The target is a bacterial four-helix bundle protein.

Target sequence: MNKEDLKRRTKDYALRLIKLVGSLPKTQEGRIVGDQLLRSGTSTAANYRAACRARSKAEFIAKLGTVIEESDESLFWLEIIIESGIMKKELVESLLKETNEIISIMVTTRKSTINNK

Starting nanobody, numbered sequentially along the chain: QVQLVESGGGLVQPGGSLRLSCAASGFTYTIYIDIWVRQAPGKGPEWIAYIRNDRSRIRDDSTKGRFTISRDNAKNTLYLQMTSLKPEDTALYYCARLVITPGLRLYRGPGTQVTVSS

Backbone model:
Amino acid sequence: MNKEDLKRRTKDYALRLIKLVGSLPKTQEGRIVGDQLLRSGTSTAANYRAACRARSKAEFIAKLGTVIEESDESLFWLEIIIESGIMKKELVESLLKETNEIISIMVTTRKSTINNK
Amino acid sequence: QVQLVESGGGLVQPGGSLRLSCAASGFTYTIYIDIWVRQAPGKGPEWIAYIRNDRSRIRDDSTKGRFTISRDNAKNTLYLQMTSLKPEDTALYYCARLVITPGLRLYRGPGTQVTVSS
Repeated sequence: MNKEDLKRRTKDYALRLIKLVGSLPKTQEGRIVGDQLLRSGTSTAANYRAACRARSKAEFIAKLGTVIEESDESLFWLEIIIESGIMKKELVESLLKETNEIISIMVTTRKSTINNK
Repeated sequence: QVQLVESGGGLVQPGGSLRLSCAASGFTYTIYIDIWVRQAPGKGPEWIAYIRNDRSRIRDDSTKGRFTISRDNAKNTLYLQMTSLKPEDTALYYCARLVITPGLRLYRGPGTQVTVSS
């Protein structure tokens, strides 16, 4: 998967998160969780796009570190949504799976970049 | 019933330090997330940091490593250590507990005022 494919995938991921958050309960608690998930999920996409414009290998590695942190936070909030039962598990599971896949890809890419000259 | 009570706020000069405490009582649930939130005049609430078990995160990039969240489970008390305080940190600081049960339940304390001024 090249950089352009992954930019598209992380953007699509953020768009799917926006849609999911719009379906959360219209309660104080639902808004709180939704706001946190939106921030981390959109940050995942934005920081990967920034990583693709890195001027050095070191900058690229550092930006990927940020992407991993933000996508892991998104995973955390999706887990809270499932564990709390505020949304049907089946409505969240595909995004949970995609979040895990994005994290795995970013971890592998960062590790590969560090190990390559 | 359930209660969250903050303490440790006050007036401090720029560059100073404060440690805020939040005493929790009456909670019977074992799964929750503890949060420090601040609200400056004319602004919306801002999550600073949260902790779940031993997994803590600082959320507000404006603190830039100046704030540390911790919890003493034996005392059922949440802490926010603040250093290198700036006038921009002036706000009402309150703790909140997000209880993870069937549904979500948010509890908050009344808050403690932090004022950073020369």

Every structure and every effect on binding described here is computed, not measured.

## Step 1: positions 52, 59 and 104

The starting nanobody, the first parent, receives p.Arg52Val and p.Arg59Asp in CDR2 and p.Leu104Asn in CDR3. Arg52 and Arg59 form salt bridges with target Glu83 and Glu73, respectively, while Leu104 rests against target Glu29, Ser84 and Ile86.

Predicted binding is greatly reduced, and the parent stays. The variant cannot be placed reliably on the target. Putting an aspartate near an acidic surface may contribute, as may losing the leucine's nonpolar bulk.

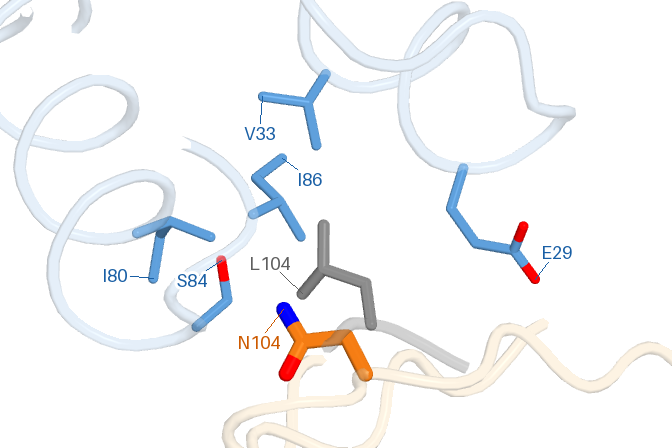
The p.Leu104Asn mutation is laid onto the parent's pose, with the old side chain gray, the new one orange, and target residues including Glu29, Ser84 and Ile86 blue. Each close-up shows one of several predicted models, with close polar atoms joined by dashes; the description keeps to bonds found in a majority of the models.

## Step 2: positions 31 and 103

Here p.Ile31Asn in CDR1 joins p.Gly103Leu in CDR3. Ile31 has no stable target contact, and Gly103 hydrogen-bonds to target Ser84, backbone to backbone.

The variant far outperforms the parent in silico and replaces it. Asn31 grazes target Glu83, Leu103 loses the backbone bond, and binder Tyr50 gains a hydrogen bond to target Glu73. A polar residue may suit the surroundings of position 31, but these contacts do not fully explain so large a gain.

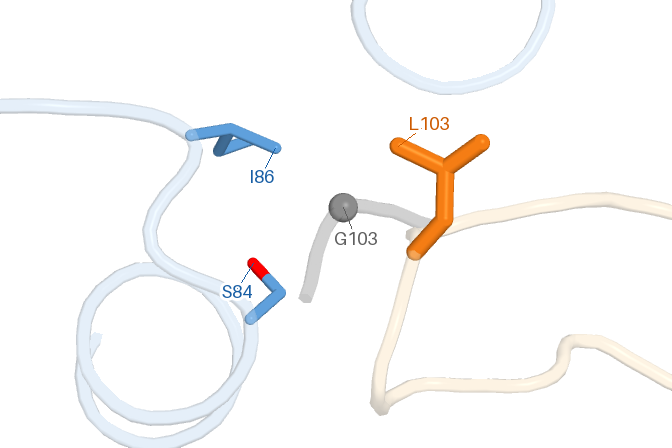
The p.Gly103Leu mutation is shown beside target Ser84 and Ile86.

## Step 3: positions 52 and 55

CDR2 takes p.Arg52Leu and p.Arg55Glu. Arg52 lies against target Phe76 and pairs with target Glu83, while Arg55 forms a salt bridge with target Asp72.

The pair is predicted to be very harmful and is dropped. Leu52 still meets target Phe76, but the salt bridges disappear, and binder Tyr50 loses its hydrogen bond to target Glu73 and its packing against target Trp77. Reversing the charge beside target Asp72 is a plausible cause, though it is not tested alone.

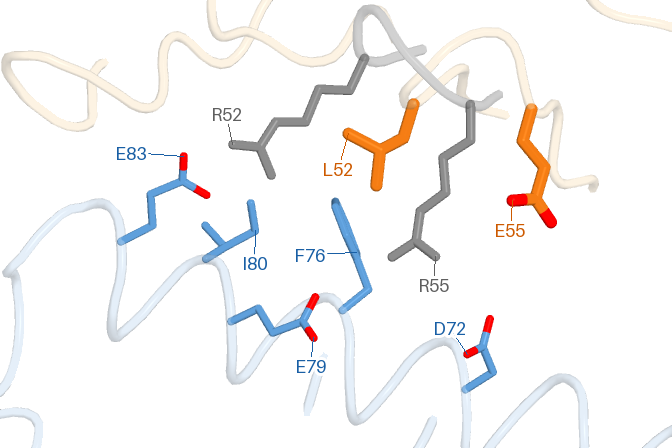
Target Asp72, Phe76 and Glu83 appear with p.Arg52Leu and p.Arg55Glu.

## Step 4: positions 33 and 100

This step combines p.Ile33Met in CDR1 with p.Ile100Ser in CDR3. Ile33 sits against target Phe76, Trp77 and Ile80, and Ile100 against target Ile80, Glu83 and Ser84.

Predicted binding falls sharply, so the parent is kept. No dependable pose emerges. Both isoleucines cover target Ile80, and a flexible methionine together with a small polar serine probably covers this nonpolar patch less well.

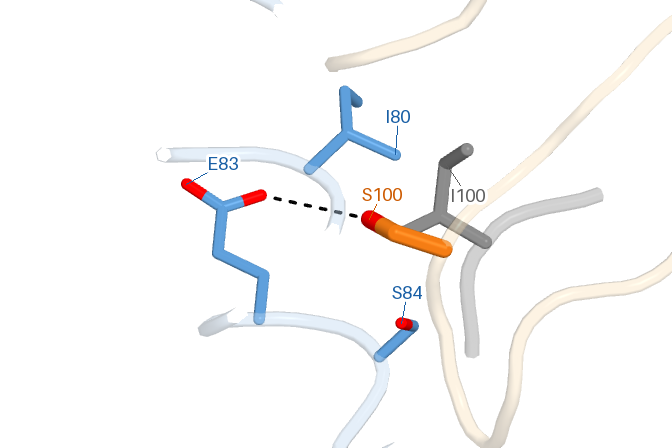
The p.Ile100Ser mutation is drawn with target Ile80, Glu83 and Ser84.

## Step 5: positions 52, 53 and 101

The mutations are p.Arg52Tyr and p.Asn53Thr in CDR2, with p.Thr101Gly in CDR3. Arg52 contacts target Phe76 and Glu83, Asn53 has no lasting partner, and Thr101 only brushes target Glu83.

Predicted binding is improved, and all three pass into the new parent. Tyr52 lies against target Phe76 without the former salt bridge, while Thr53 and Gly101 make no stable contact. Elsewhere, binder Arg55 gains a salt bridge to target Glu73, binder Arg59 a backbone hydrogen bond with target Arg39, and binder Leu98 packing against target Glu29. An aromatic partner for target Phe76 may help the interface settle, but the credit belongs to the set.

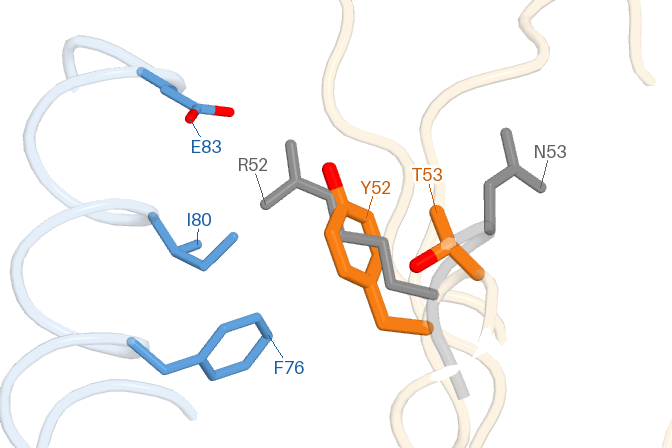
Target Phe76, Ile80 and Glu83 are shown with p.Arg52Tyr and p.Asn53Thr.

## Step 6: positions 50 and 98

Next come p.Tyr50Pro in CDR2 and p.Leu98Ile in CDR3. Tyr50 hydrogen-bonds to target Glu73 and packs against it and target Phe76 and Trp77. Leu98 touches target Glu29.

In silico, the variant underperforms badly and is set aside. Its placement is uncertain. Proline has neither an aromatic ring nor a hydroxyl and can distort a strand, making it the likelier culprit.

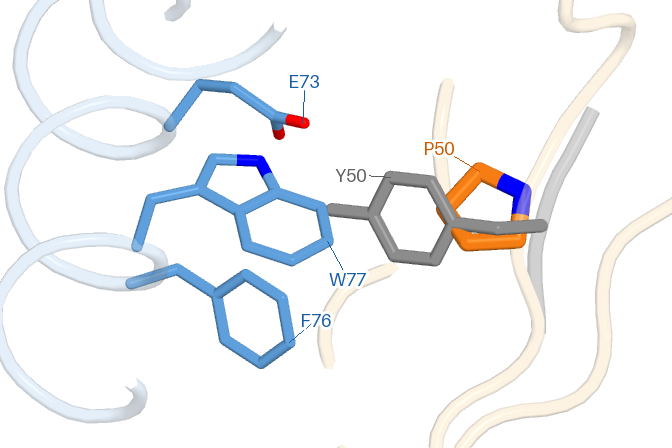
The p.Tyr50Pro mutation is laid onto the parent's pose near target Glu73, Phe76 and Trp77.

## Step 7: positions 50 and 55

Both p.Tyr50Asn and p.Arg55Ile fall in CDR2. Tyr50 spans target Glu73, Phe76 and Trp77, while Arg55 pairs with target Asp72 and Glu73 and leans on target Phe76.

Together they are predicted to be very harmful, and neither is kept. There is no trustworthy pose to inspect. Asparagine is probably too short to replace the ring, and isoleucine offers the acidic residues no countercharge.

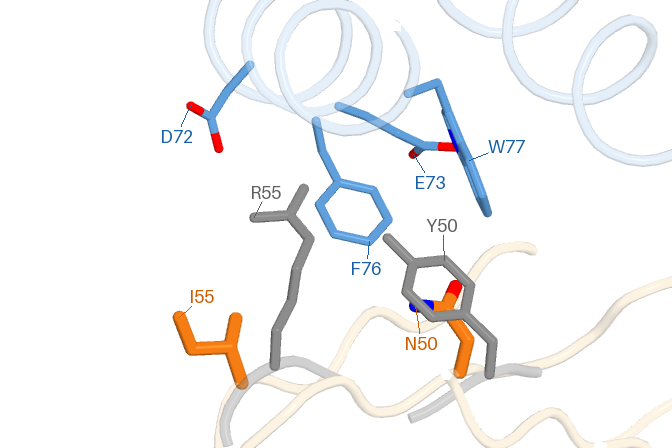
Target Asp72, Glu73, Phe76 and Trp77 accompany p.Tyr50Asn and p.Arg55Ile.

## Step 8: positions 33 and 55

The parent receives p.Ile33Thr in CDR1 and p.Arg55Phe in CDR2. Ile33 covers target Phe76, Trp77 and Ile80, and Arg55 bridges to target Asp72 and Glu73.

A large reduction in predicted binding leaves the parent in place. The new contacts cannot be read with confidence. Threonine brings polarity to a hydrophobic patch and phenylalanine cannot form salt bridges, so either could be responsible.

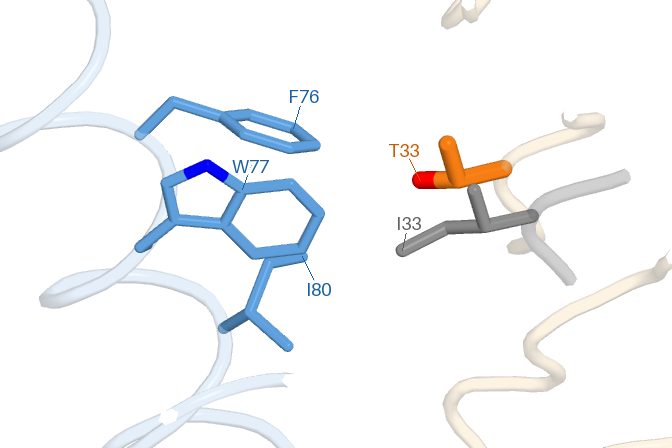
The p.Ile33Thr mutation appears beside target Phe76, Trp77 and Ile80.

## Step 9: positions 50, 59 and 104

This variant carries p.Tyr50His and p.Arg59Pro in CDR2 and p.Leu104Ile in CDR3. Tyr50 meets target Glu73, Phe76 and Trp77. Arg59 hydrogen-bonds with target Gln36 and Arg39 and pairs with target Glu70 and Glu73. Leu104 touches target Glu29, Ser84 and Ile86.

Predicted binding is reduced, and the parent stays. His50 keeps the hydrogen bond and the contact with target Trp77, but loses target Phe76. Ile104 retains leucine's partners, whereas Pro59 makes no stable contact. Binder Arg57 shifts a salt bridge from target Asp72 to Glu70. Losing the Arg59 network probably costs something, while histidine's partial mimicry of tyrosine may limit the damage.

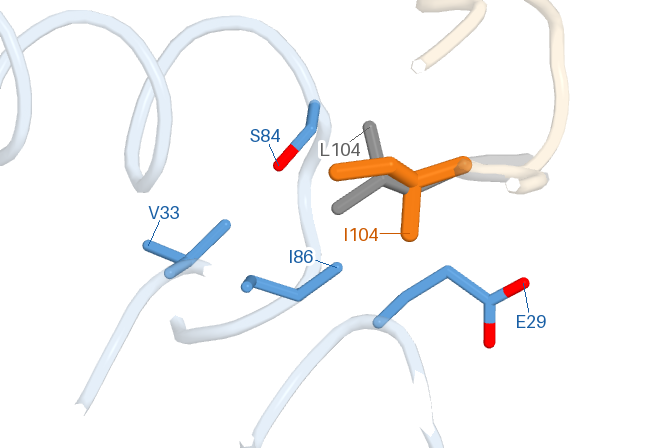
Target Glu29, Val33, Ser84 and Ile86 are drawn around p.Leu104Ile.

## Step 10: positions 50, 98 and 106

In CDR2 the mutation is p.Tyr50Val, and CDR3 takes p.Leu98Met and p.Leu106Arg. Tyr50 contacts target Glu73, Phe76 and Trp77, and Leu98 target Glu29. Leu106 lies against target Gln28, Glu29 and Ile32, with a backbone hydrogen bond to that glutamate.

The set is predicted to be strongly harmful and is discarded. No reliable complex results. Valine may leave the target's aromatic rings poorly covered, and arginine may fit badly beside target Ile32, despite the nearby negative charge.

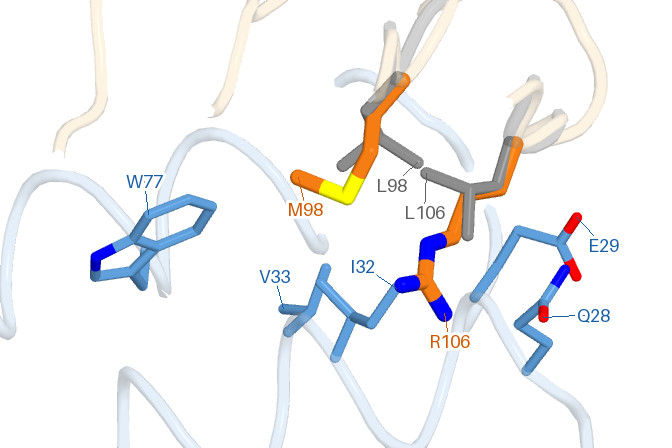
The p.Leu106Arg and p.Leu98Met mutations are laid onto the parent's pose near target Gln28, Glu29 and Ile32.

## Step 11: positions 50 and 106

Now p.Tyr50Met is paired with p.Leu106His. Tyr50 faces target Glu73, Phe76 and Trp77, while Leu106 covers target Gln28, Glu29 and Ile32.

The variant underperforms by a wide margin in silico and is not carried forward. Its pose is unresolved. Methionine is hydrophobic but lacks tyrosine's flat ring and hydroxyl, and histidine is more polar than leucine, so both sites may suffer.

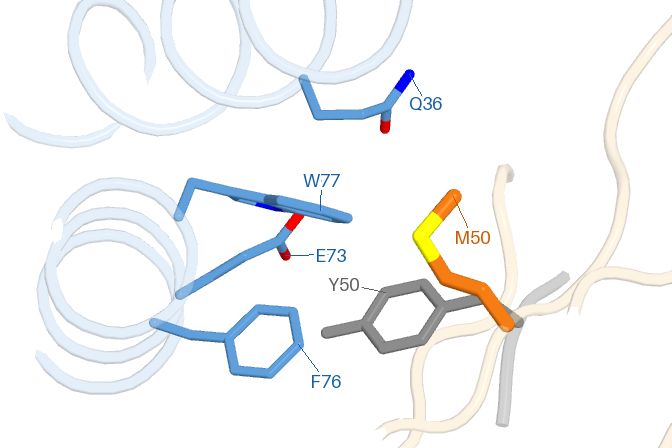
The p.Tyr50Met mutation is shown with target Gln36, Glu73, Phe76 and Trp77.

## Step 12: positions 52 and 105

The reversion p.Tyr52Arg in CDR2 comes with p.Arg105Lys in CDR3. Tyr52 rests on target Phe76, and Arg105 just reaches target Glu29.

Predicted binding is much reduced, so the parent remains. Both new residues keep those contacts, but Arg52 does not recover its bridge to target Glu83. Binder Arg55 loses its salt bridges to target Asp72 and Glu73, and binder Arg59 its bridge to target Glu70. Since the lysine swap is conservative, one reading is that Tyr52 helps position the nearby arginines.

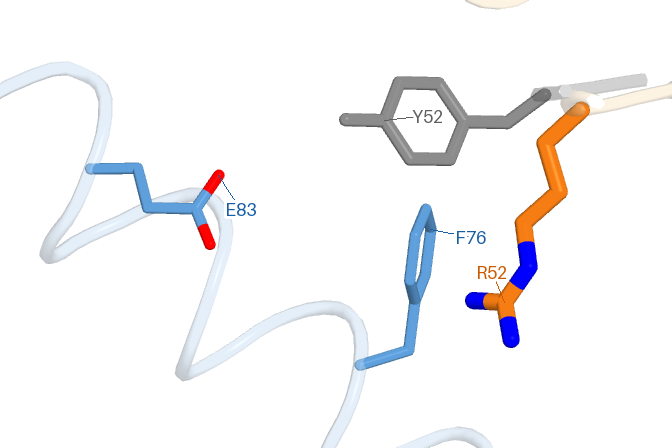
Target Phe76 and Glu83 appear beside p.Tyr52Arg.

## Step 13: positions 29 and 103

This step joins p.Tyr29Phe in CDR1 to the reversion p.Leu103Gly in CDR3. Neither old residue contacts the target consistently.

The pair is predicted to be helpful, and the variant becomes the parent. Gly103 restores the backbone hydrogen bond to target Ser84, while Phe29 has no stable target contact. Glycine's conformational freedom probably lets the loop make this bond. That hints that leucine was not the source of the gain in step 2, although neither step isolates it.

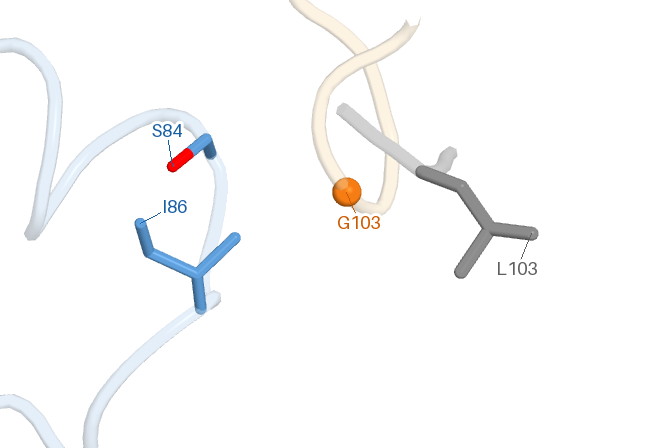
The p.Leu103Gly mutation is drawn next to target Ser84 and Ile86.

## Step 14: positions 50, 101 and 105

Here p.Tyr50Ile in CDR2 accompanies p.Gly101Glu and p.Arg105His in CDR3. Tyr50 engages target Glu73, Phe76 and Trp77. Gly101 skims target Glu83 and Ser84, and Arg105 target Glu29.

Predicted binding drops steeply, and the mutations are dropped. Ile50 still meets the aromatic rings but loses target Glu73. Glu101 has no stable partner, His105 remains marginal, and binder Arg55 loses its salt bridges and packing. Hydrophobic contact alone seems insufficient at position 50, though extra negative charge near target Glu83 may also hurt.

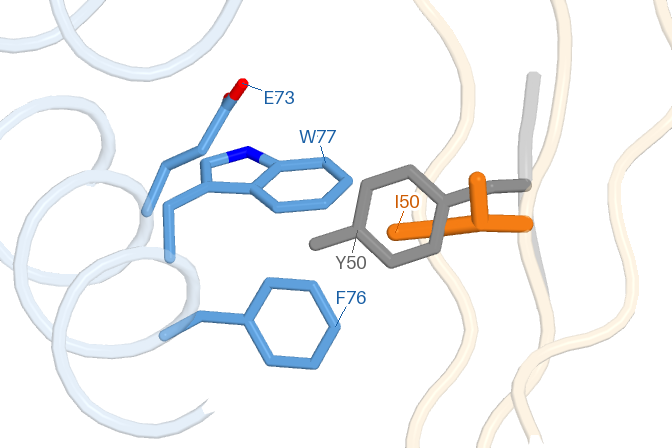
Target Glu73, Phe76 and Trp77 are shown around p.Tyr50Ile.

## Step 15: positions 50, 98 and 104

The parent takes p.Tyr50Asp, p.Leu98Ile and p.Leu104Phe. Tyr50 sits against target Glu73, Phe76 and Trp77. Both CDR3 leucines touch target Glu29, and Leu104 also reaches target Ser84 and Ile86.

This combination severely underperforms in silico, leaving the parent unchanged. It cannot be positioned with confidence. Aspartate would remove the aromatic packing and probably repel target Glu73, so little can be inferred about the CDR3 mutations.

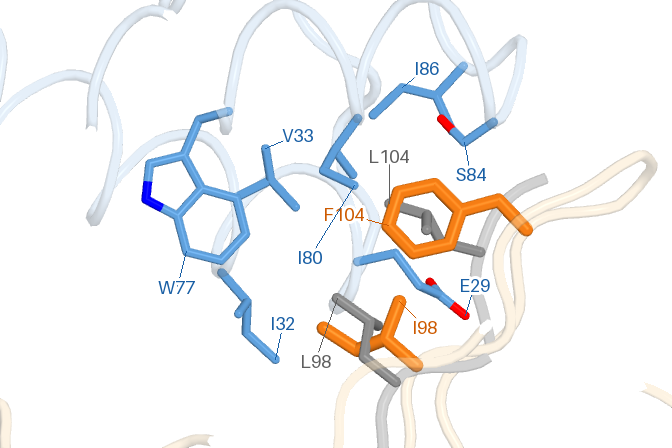
The p.Leu104Phe and p.Leu98Ile mutations appear with target residues including Glu29, Ile32, Ser84 and Ile86.

## Step 16: positions 31 and 33

CDR1 receives p.Asn31Arg and p.Ile33Phe. Asn31 hydrogen-bonds to target Glu83, and Ile33 packs against target Phe76, Trp77 and Ile80.

The pair is predicted to be very harmful, and the parent is retained. Arg31 forms a salt bridge with target Glu83 and Phe33 keeps isoleucine's partners, while binder Ile100 loses its packing against that glutamate. These contacts do not explain the size of the loss, though the larger side chains may crowd the site.

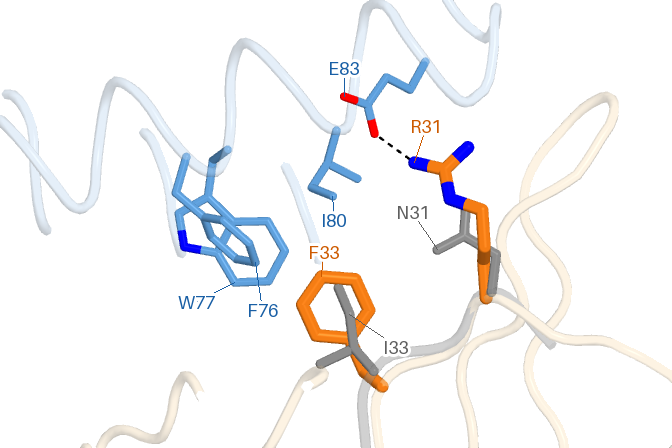
Target Phe76, Trp77, Ile80 and Glu83 are drawn with p.Ile33Phe and p.Asn31Arg.

## What the predictions favor

The best design comes from step 13 and far outperforms the start in silico, with a confidently predicted interface. It carries p.Tyr29Phe, p.Ile31Asn, p.Arg52Tyr, p.Asn53Thr and p.Thr101Gly.

Final sequence: QVQLVESGGGLVQPGGSLRLSCAASGFTFTNYIDIWVRQAPGKGPEWIAYIYTDRSRIRDDSTKGRFTISRDNAKNTLYLQMTSLKPEDTALYYCARLVIGPGLRLYRGPGTQVTVSS

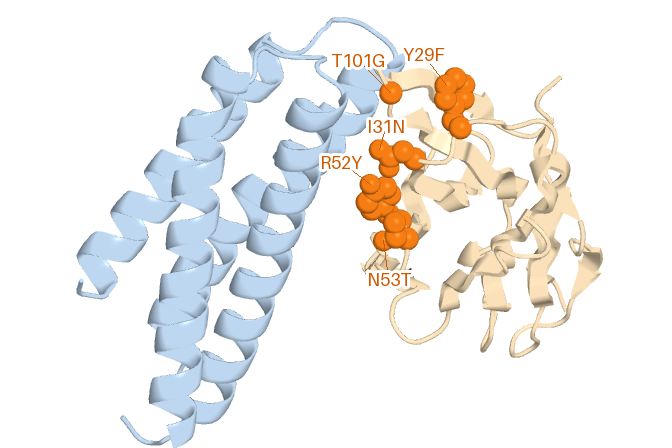
The whole final complex shows the target in pale blue and the binder in pale orange, with side chains that differ from the start as orange spheres.

The predictions favor a close-fitting cover for the target's hydrophobic patch of Phe76, Trp77 and Ile80. The binder supplies it with aliphatic Ile33 and Ile100, aromatic Tyr50 and Tyr52, and framework Trp47. Tyr50 combines ring packing with a hydrogen bond to target Glu73, and every variant replacing it underperforms in silico, though always alongside other mutations.

Beside this patch, the target's acidic Glu69, Glu70, Asp72 and Glu73 favor long, positive side chains, provided by binder Arg55, Arg57, Arg59 and framework Lys64. Target Glu83 appears not to need a salt bridge, and the best design meets it with neutral Asn31. In CDR3, the favored design keeps leucines at 98, 104 and 106 around target Glu29, and glycine at 103 for the backbone bond to target Ser84.

The predictions argue against removing the positive charges at binder positions 55 and 59, adding acidic residues opposite the target's own, putting proline at positions 50 or 59, and making the packing residues more polar or bulkier.